Engineer: The target is a bacterial N-acetyltransferase: MMYLETERLIVRSLQQSDELPFIEMASDGSLTEIYGDCGECHKWMGRFISEAMELEALNNPRNEYLAFAIEEKVSHAVVGSVGSSFYEDFDEVGVTYFIGAKYRGNGYAAEALLSFVNYLCTTYDIAKLVATANVHNIASCKTLEQADFVLVETKMYQDLYDECEGMSNIYIRKK

The starting antibody Fv, numbered sequentially along its heavy chain (HC) and light chain (LC), is: VH: EVQLQESGPSLVKPSQTLSLTCSVTGVDIRGDRLNWIRKFPGNKFEYMGYIAFFRNRHYNPSLKSRISFTRDTSKNQFYLKLNSVTTEDTATYYCAIDFVYIWGAGTTVTVSS VL: DVVMTQSPVSLPVSLGDQASISCRSSQSLVYTNGDNYLHWFLQKPGQSPKLLIYKASNRASGVPDRFSGSGSGTDFTFKISRVEAEDLGVYFCFQSYSPPVTFGGGTKLEIK

Co-folded model of the target and the binder:
Amino acid sequence: MMYLETERLIVRSLQQSDELPFIEMASDGSLTEIYGDCGECHKWMGRFISEAMELEALNNPRNEYLAFAIEEKVSHAVVGSVGSSFYEDFDEVGVTYFIGAKYRGNGYAAEALLSFVNYLCTTYDIAKLVATANVHNIASCKTLEQADFVLVETKMYQDLYDECEGMSNIYIRKK
Amino acid sequence: EVQLQESGPSLVKPSQTLSLTCSVTGVDIRGDRLNWIRKFPGNKFEYMGYIAFFRNRHYNPSLKSRISFTRDTSKNQFYLKLNSVTTEDTATYYCAIDFVYIWGAGTTVTVSS
Amino acid sequence: DVVMTQSPVSLPVSLGDQASISCRSSQSLVYTNGDNYLHWFLQKPGQSPKLLIYKASNRASGVPDRFSGSGSGTDFTFKISRVEAEDLGVYFCFQSYSPPVTFGGGTKLEIK
């Protein structure tokens, strides 16, 4: 069971009731870099959450992806997600995150990501993490830099759920 | 009903790239791990790897230098690319979802001059 | 990689017989929650593999109750209580506990 506490946030295990807030956050189209086209995300979000819960139980981030909810302490609102996956292209564990559009601009992504990367590195003895962001996604690039990721390369790359390659920044964070 | 169908060339020359497509009906592939498996002559199966959410790609170490997986959710398809093939890559190639519980019928690929 | 050893290689039977197939793994496949990540499928010529048993003992949807699986850890058994003509083909075990997924060598169920 995941439970990380920050100043304002809780990073916690997904639960099936997170389906509705995740659908809501995805439905405005702002999460296409994370999930791809979300026009009918109600058709697959429930299965994704069930799979993420099973993969958390397997607890093997060097093989399986992990995904968690970010919750505000005071309101208990689900405001985003943070997770990891194995990036075969880099032979490293990588991180993925988002904050729902109506909760952006509060520094939540960097706050949750910093706590989560410390957890990953400590819990699984991971010395190095990778992250990627499209060069035009200025907010994600800033979030990574605020979480102590260092830009090491910019190249054409087919990122996350991309249908084709785009110019991406490649980041590394050492333990 | 969930159905998977592999498609691609039946003959590939050594040193070329093998490209295969898995077309899926009955379920949206985004909610699943998407797998490739091959069967050599003599009933020997080899798990090739998977692609899942969050760029989660895992390749069999024996293939890691030559293989890549991609997907296109707008077509509900996922893809295998295997570079620099040799005659030892002659096999029947299968895609699978719901982990490896649901399989396609397979497509036979011969690597020959 | 986890080595899966399946026996026999060929199993001649008469229709109506019991059939029993063994699968042995080079390491334990039991997870901390008690589940065994050992599975069985059937492949007939020209057909897609068909899952029969998952997690050692659970029948997949639509699989007749004459099929059963048992075992734990490293030793697993698949049984058919009364073989029918539609059951002929090659049976495989595979493990999903430790990457990469690995497969047994197969058991051909055929008429005596």

Analyst: All structures and binding outcomes here are computed predictions, with nothing measured in an assay.

Engineer: What happens with HC Asn56Leu and LC Pro99Leu?

Analyst: The mutant underperforms in silico. HC Asn56 hydrogen-bonds to the backbone of target Asn63, which LC Pro99 also touches. Leucine's side chain cannot make that bond, but the mutant's placement is too uncertain to blame either swap.

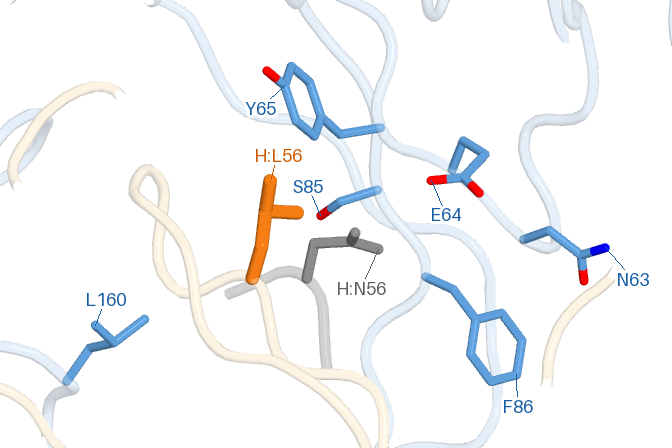
HC Asn56Leu near target Asn63, Tyr65 and Ser85, with the old side chain gray, the new one orange and target residues blue. Throughout, dashed lines are the polar contacts of just the one model drawn; the discussion ignores those that don't recur across predictions.

Engineer: What about HC Arg30Lys with HC Arg57Lys?

Analyst: Computed binding is about level. Lys30 stays against target Trp44 and bonds to the backbone of target Tyr35 instead of Asp37. Lys57 loses a backbone bond with target Phe86. Both keep their positive charge, which may soften the change.

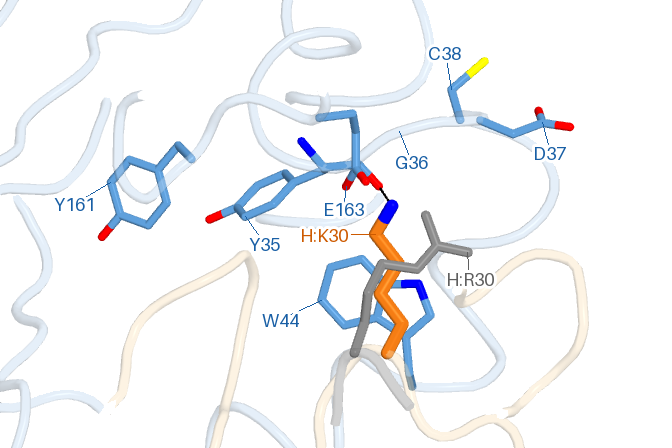
HC Arg30Lys with target Tyr35, Asp37 and Trp44.

Engineer: And HC Phe54Val, in CDR-H2?

Analyst: The modelled interface deteriorates. Phe54 nestles among target Ile34, Tyr35, Phe48, Tyr65, Ala67 and Thr96. Valine reaches only target Tyr35 and Tyr161, so it is probably too small for this largely aromatic pocket.

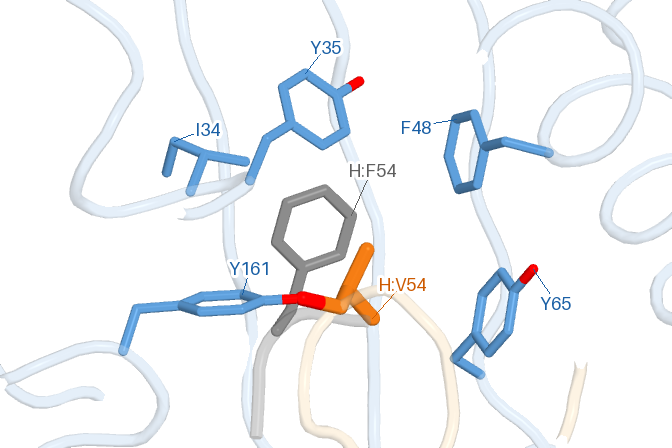
HC Phe54Val with target Tyr35, Phe48 and Tyr161, the old binder overlaid on the new pose.

Engineer: How does HC Phe54Gln compare?

Analyst: It is predicted to impair binding, and no reliable pose emerges. A flexible, polar amide is presumably a poor substitute for the ring, so Phe54 stays.

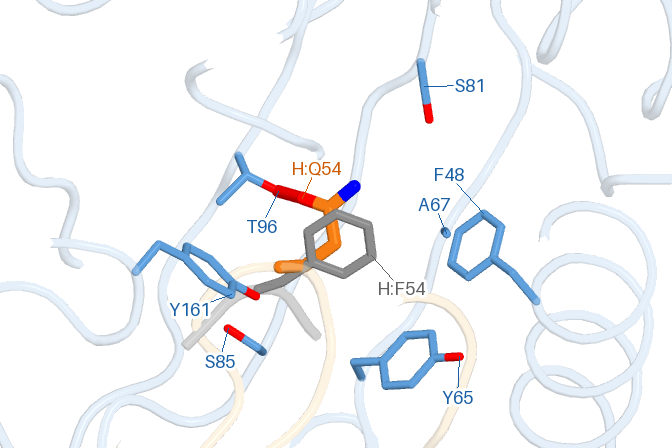
HC Phe54Gln with target Phe48, Tyr65 and Ser85.

Engineer: What do HC Ile97Leu and LC Tyr31Asp do?

Analyst: Computed binding goes up sharply, making this the reference. LC Asp31 still touches target Ala57 and Leu58, though tyrosine's bond to the Ala57 backbone disappears. HC residue 97 has no lasting target contact either way, but nearby HC Phe99 now meets target Leu55 and Leu58. That hydrophobic packing may explain the gain, which neither swap can claim alone.

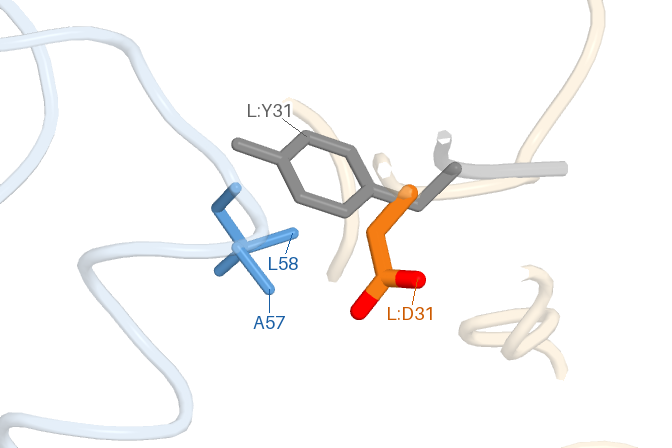
LC Tyr31Asp with target Ala57 and Leu58, the old binder overlaid on the new pose.

Engineer: On that reference, what about HC Phe54His?

Analyst: The modelled interface holds roughly steady. Histidine gives up target Phe48 and Tyr65, but still leans on Ile34 and Tyr35 and bonds to the Ile34 backbone. A flat ring may be what valine and glutamine lack. The reference keeps Phe54.

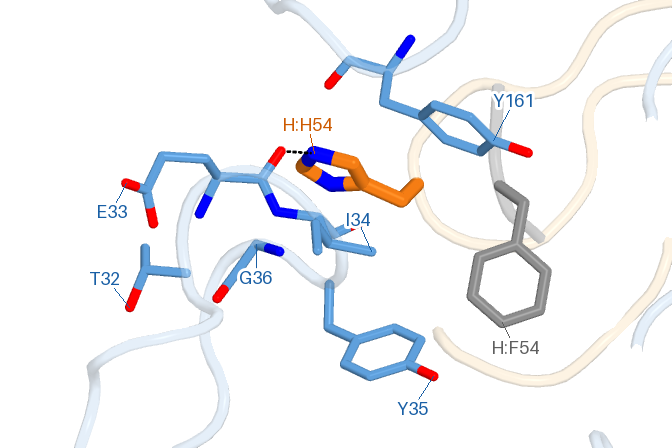
HC Phe54His with target Ile34 and Tyr35, the old binder overlaid on the new pose.

Engineer: Suppose HC Arg30Lys comes with HC Arg55Tyr?

Analyst: Predicted binding hardly moves. Lys30 trades arginine's bonds with target Asp37 for one to the Tyr35 backbone, keeping Trp44. HC residue 55 only grazes target Leu160 and Tyr161 before and after, so little seems at stake there.

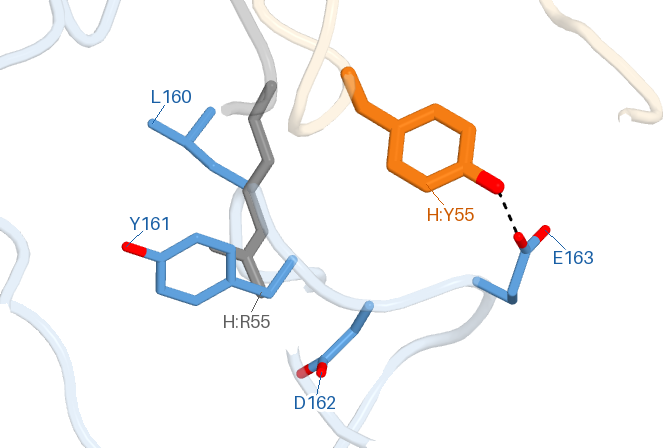
HC Arg55Tyr with target Leu160 and Tyr161, the old binder overlaid on the new pose.

Engineer: And HC Ala52Ser with HC Arg57Thr?

Analyst: This mutant matches the reference in silico. Serine loses alanine's faint contact with target Tyr65, while threonine, like arginine, just brushes target Glu88. Both positions look peripheral in this pose.

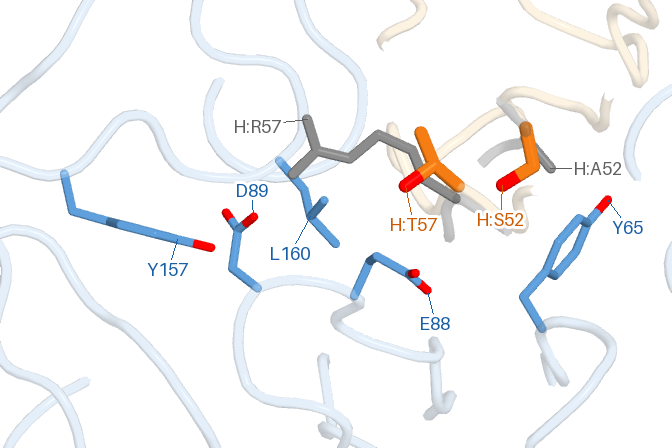
HC Ala52Ser and HC Arg57Thr with target Tyr65, Glu88 and Leu160.

Engineer: What comes of HC Arg30Glu and LC Asp31Asn?

Analyst: Computed binding is essentially unchanged. HC Glu30 loses the salt bridge to target Asp37 but stays on Trp44, and LC Asn31 keeps target Ala57 and Leu58. The pose shifts and HC Asp28 pairs with target Lys43, perhaps compensating. Neither original charge appears essential.

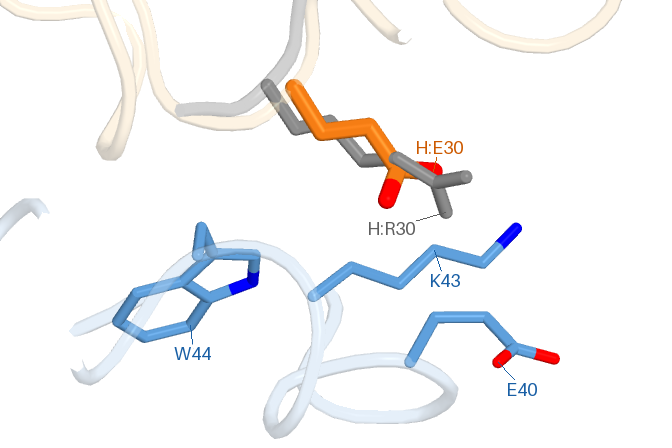
HC Arg30Glu with target Glu40, Lys43 and Trp44, the old binder overlaid on the new pose.

Engineer: How about HC Asp32Ser with LC Tyr37Arg?

Analyst: The modelled interface improves, and this becomes the reference. HC Asp32 pairs with target Arg47 but sits near the like charge of Glu51; serine keeps a hydrogen bond to Arg47 without that repulsion. LC Arg37 retains tyrosine's contact with target Leu58 and adds a salt bridge and a hydrogen bond to Glu54, the latter to its backbone. Both plausibly suit this acidic helix, though their shares are unknown.

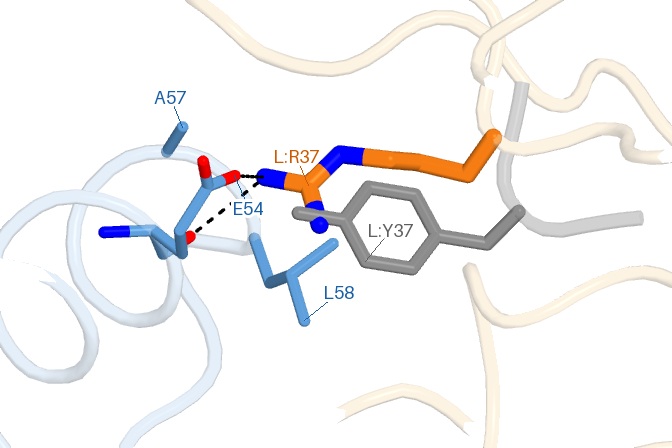
LC Tyr37Arg with target Glu54, Ala57 and Leu58.

Engineer: What follows from HC Arg33Tyr and HC Asn56Trp?

Analyst: Computed binding goes down steeply. Tyr33 replaces the salt bridge to target Glu64 with a hydrogen bond and loses its backbone bond to Glu51. Trp56 gains contacts with target Tyr65, Ser85 and Tyr87, yet LC contacts with target Ala57 and Leu58 are lost. Either the missing charge or the added bulk could be responsible.

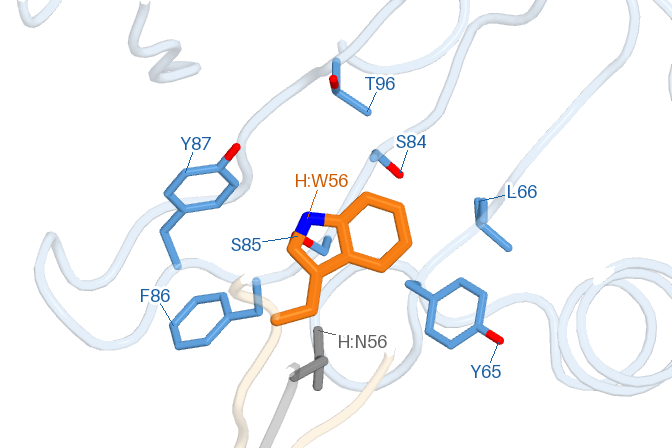
HC Asn56Trp with target Tyr65, Ser85 and Tyr87.

Engineer: And HC Val27Glu with LC Asp31Phe?

Analyst: The mutant underperforms badly in silico. HC Glu27 adds a salt bridge to target Arg47, and LC Phe31 reaches target Leu58 as well as Ala57. However, neighboring LC Thr32 loses its hydrogen bonds to the Ala57 backbone. The ring may unsettle CDR-L1, but the swaps cannot be separated.

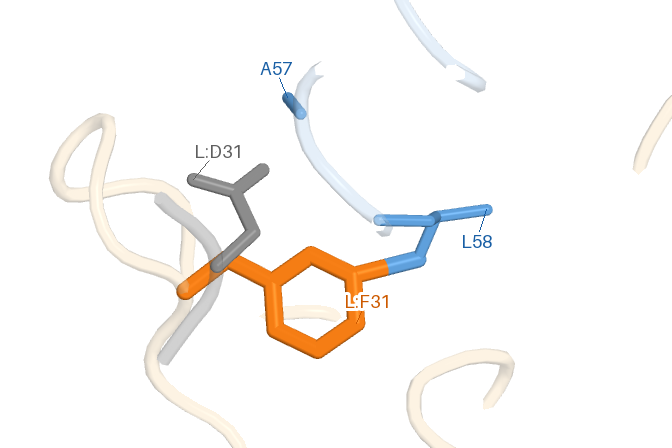
LC Asp31Phe with target Ala57 and Leu58.

Engineer: What about HC Phe54Asn with LC Pro99Ser?

Analyst: Together they are predicted to impair binding. HC Asn54 bonds to target Ser85 but abandons Ile34, Tyr35 and Phe48, while LC Ser99 lets go of target Asn63. This fits a preference for a ring at HC 54, although losing proline may contribute.

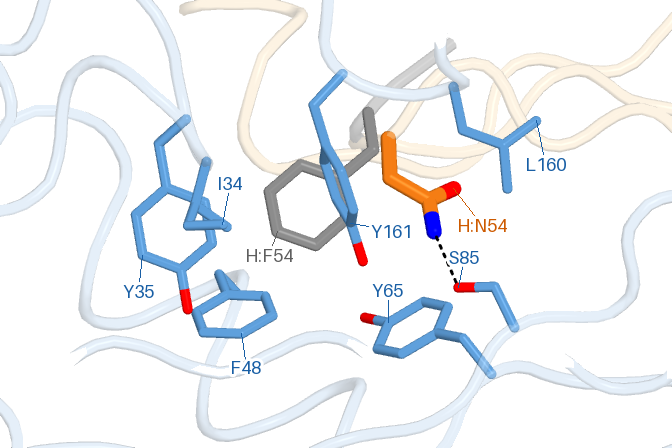
HC Phe54Asn with target Tyr35, Phe48 and Ser85.

Engineer: How do LC Asp31Pro and LC Ser96Arg fare?

Analyst: The modelled interface deteriorates markedly. LC Arg96 gains a salt bridge to target Glu64, but LC Pro31 scarcely reaches target Ala57. LC Thr32 loses its backbone bond with Ala57, and HC Arg33 its bond to target Glu51. Proline may distort the loop, or the new arginine may crowd HC Arg33, which also pairs with Glu64.

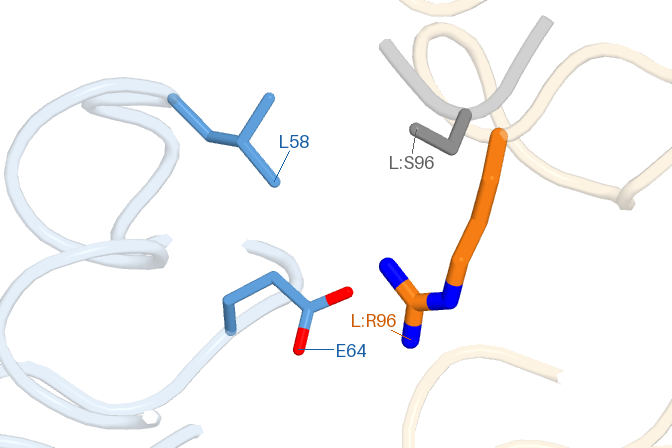
LC Ser96Arg with target Leu58 and Glu64.

Engineer: What does LC Pro100Gln do alone?

Analyst: It outperforms the reference in silico and replaces it. Neither side chain has a stable target contact, so the effect is presumably indirect, perhaps through CDR-L3 shape. HC Ala52 gains contact with target Tyr65, HC Tyr59 meets target Glu88, and the HC Phe54 backbone bonds to target Ser85.

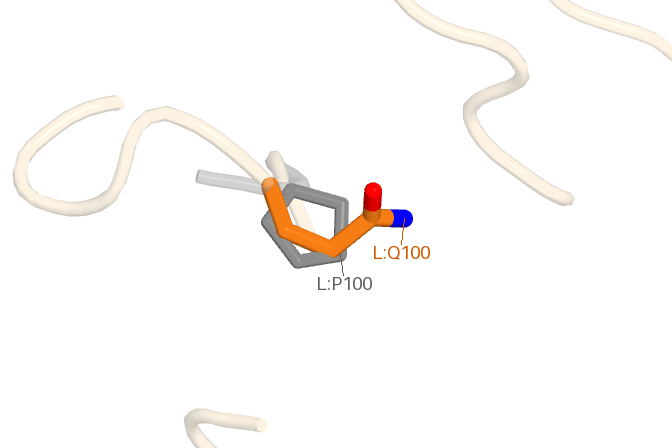
LC Pro100Gln, with no target residue near enough to draw.

Engineer: And LC Asn33Gln?

Analyst: Computed binding stays about where it is. Both amides rest against target Ala57, so the extra length seems to add nothing, and Asn33 stays.

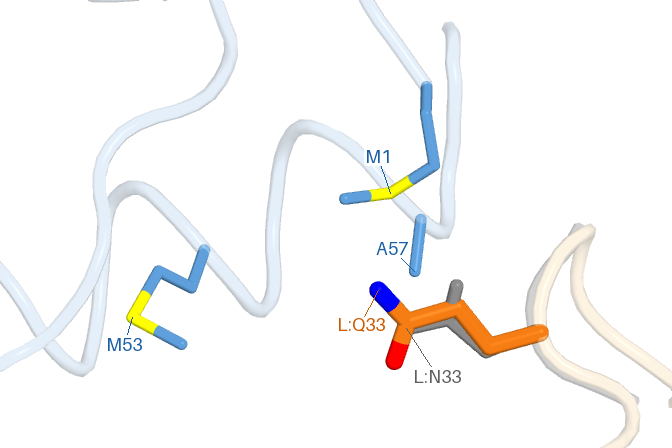
LC Asn33Gln with target Met1, Met53 and Ala57.

Engineer: Which design is best overall?

Analyst: The one carrying HC Asp32Ser and Ile97Leu with LC Tyr31Asp, Tyr37Arg and Pro100Gln. It far outperforms the start in silico, with a confidently modelled interface: VH: EVQLQESGPSLVKPSQTLSLTCSVTGVDIRGSRLNWIRKFPGNKFEYMGYIAFFRNRHYNPSLKSRISFTRDTSKNQFYLKLNSVTTEDTATYYCALDFVYIWGAGTTVTVSS VL: DVVMTQSPVSLPVSLGDQASISCRSSQSLVDTNGDNRLHWFLQKPGQSPKLLIYKASNRASGVPDRFSGSGSGTDFTFKISRVEAEDLGVYFCFQSYSPQVTFGGGTKLEIK

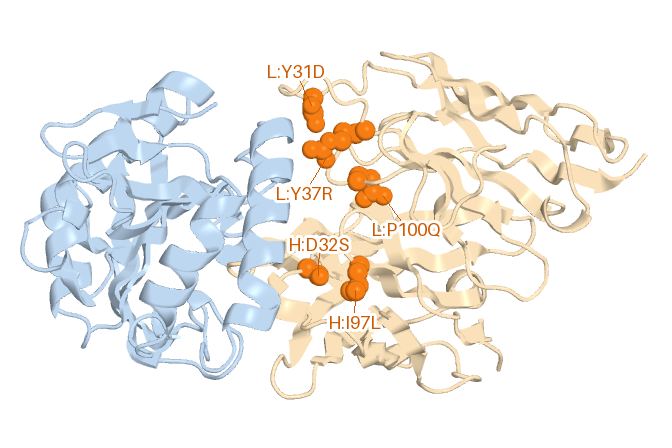
The final complex, with the target pale blue, the binder pale orange and side chains that differ from the start as orange spheres.

Engineer: So what does this target want from a binder?

Analyst: The predictions favor aromatic rings at HC 53 and 54, against target Tyr35, Trp44, Phe48 and Tyr65. Histidine is tolerated at HC 54, whereas valine and the amides fare worse.

Along the acidic surface, they favor HC Arg33 facing target Glu64, LC Arg37 facing target Glu54, and neutral HC Ser32 bonding to target Arg47. HC Phe99 supplies hydrophobic contact with target Leu55. A small polar residue at LC 31 goes with the better designs, and LC Thr32 holds the backbone of target Ala57. Away from direct contact, LC 100 does better as glutamine than proline. HC 30, 55 and 57 look tolerant.

With the caution that these come from paired swaps, the predictions discourage leucine or tryptophan at HC 56, phenylalanine or proline at LC 31, and replacing HC Arg33 or LC Pro99. They also warn against mutants that gain a salt bridge while losing the backbone bonds to target Ala57.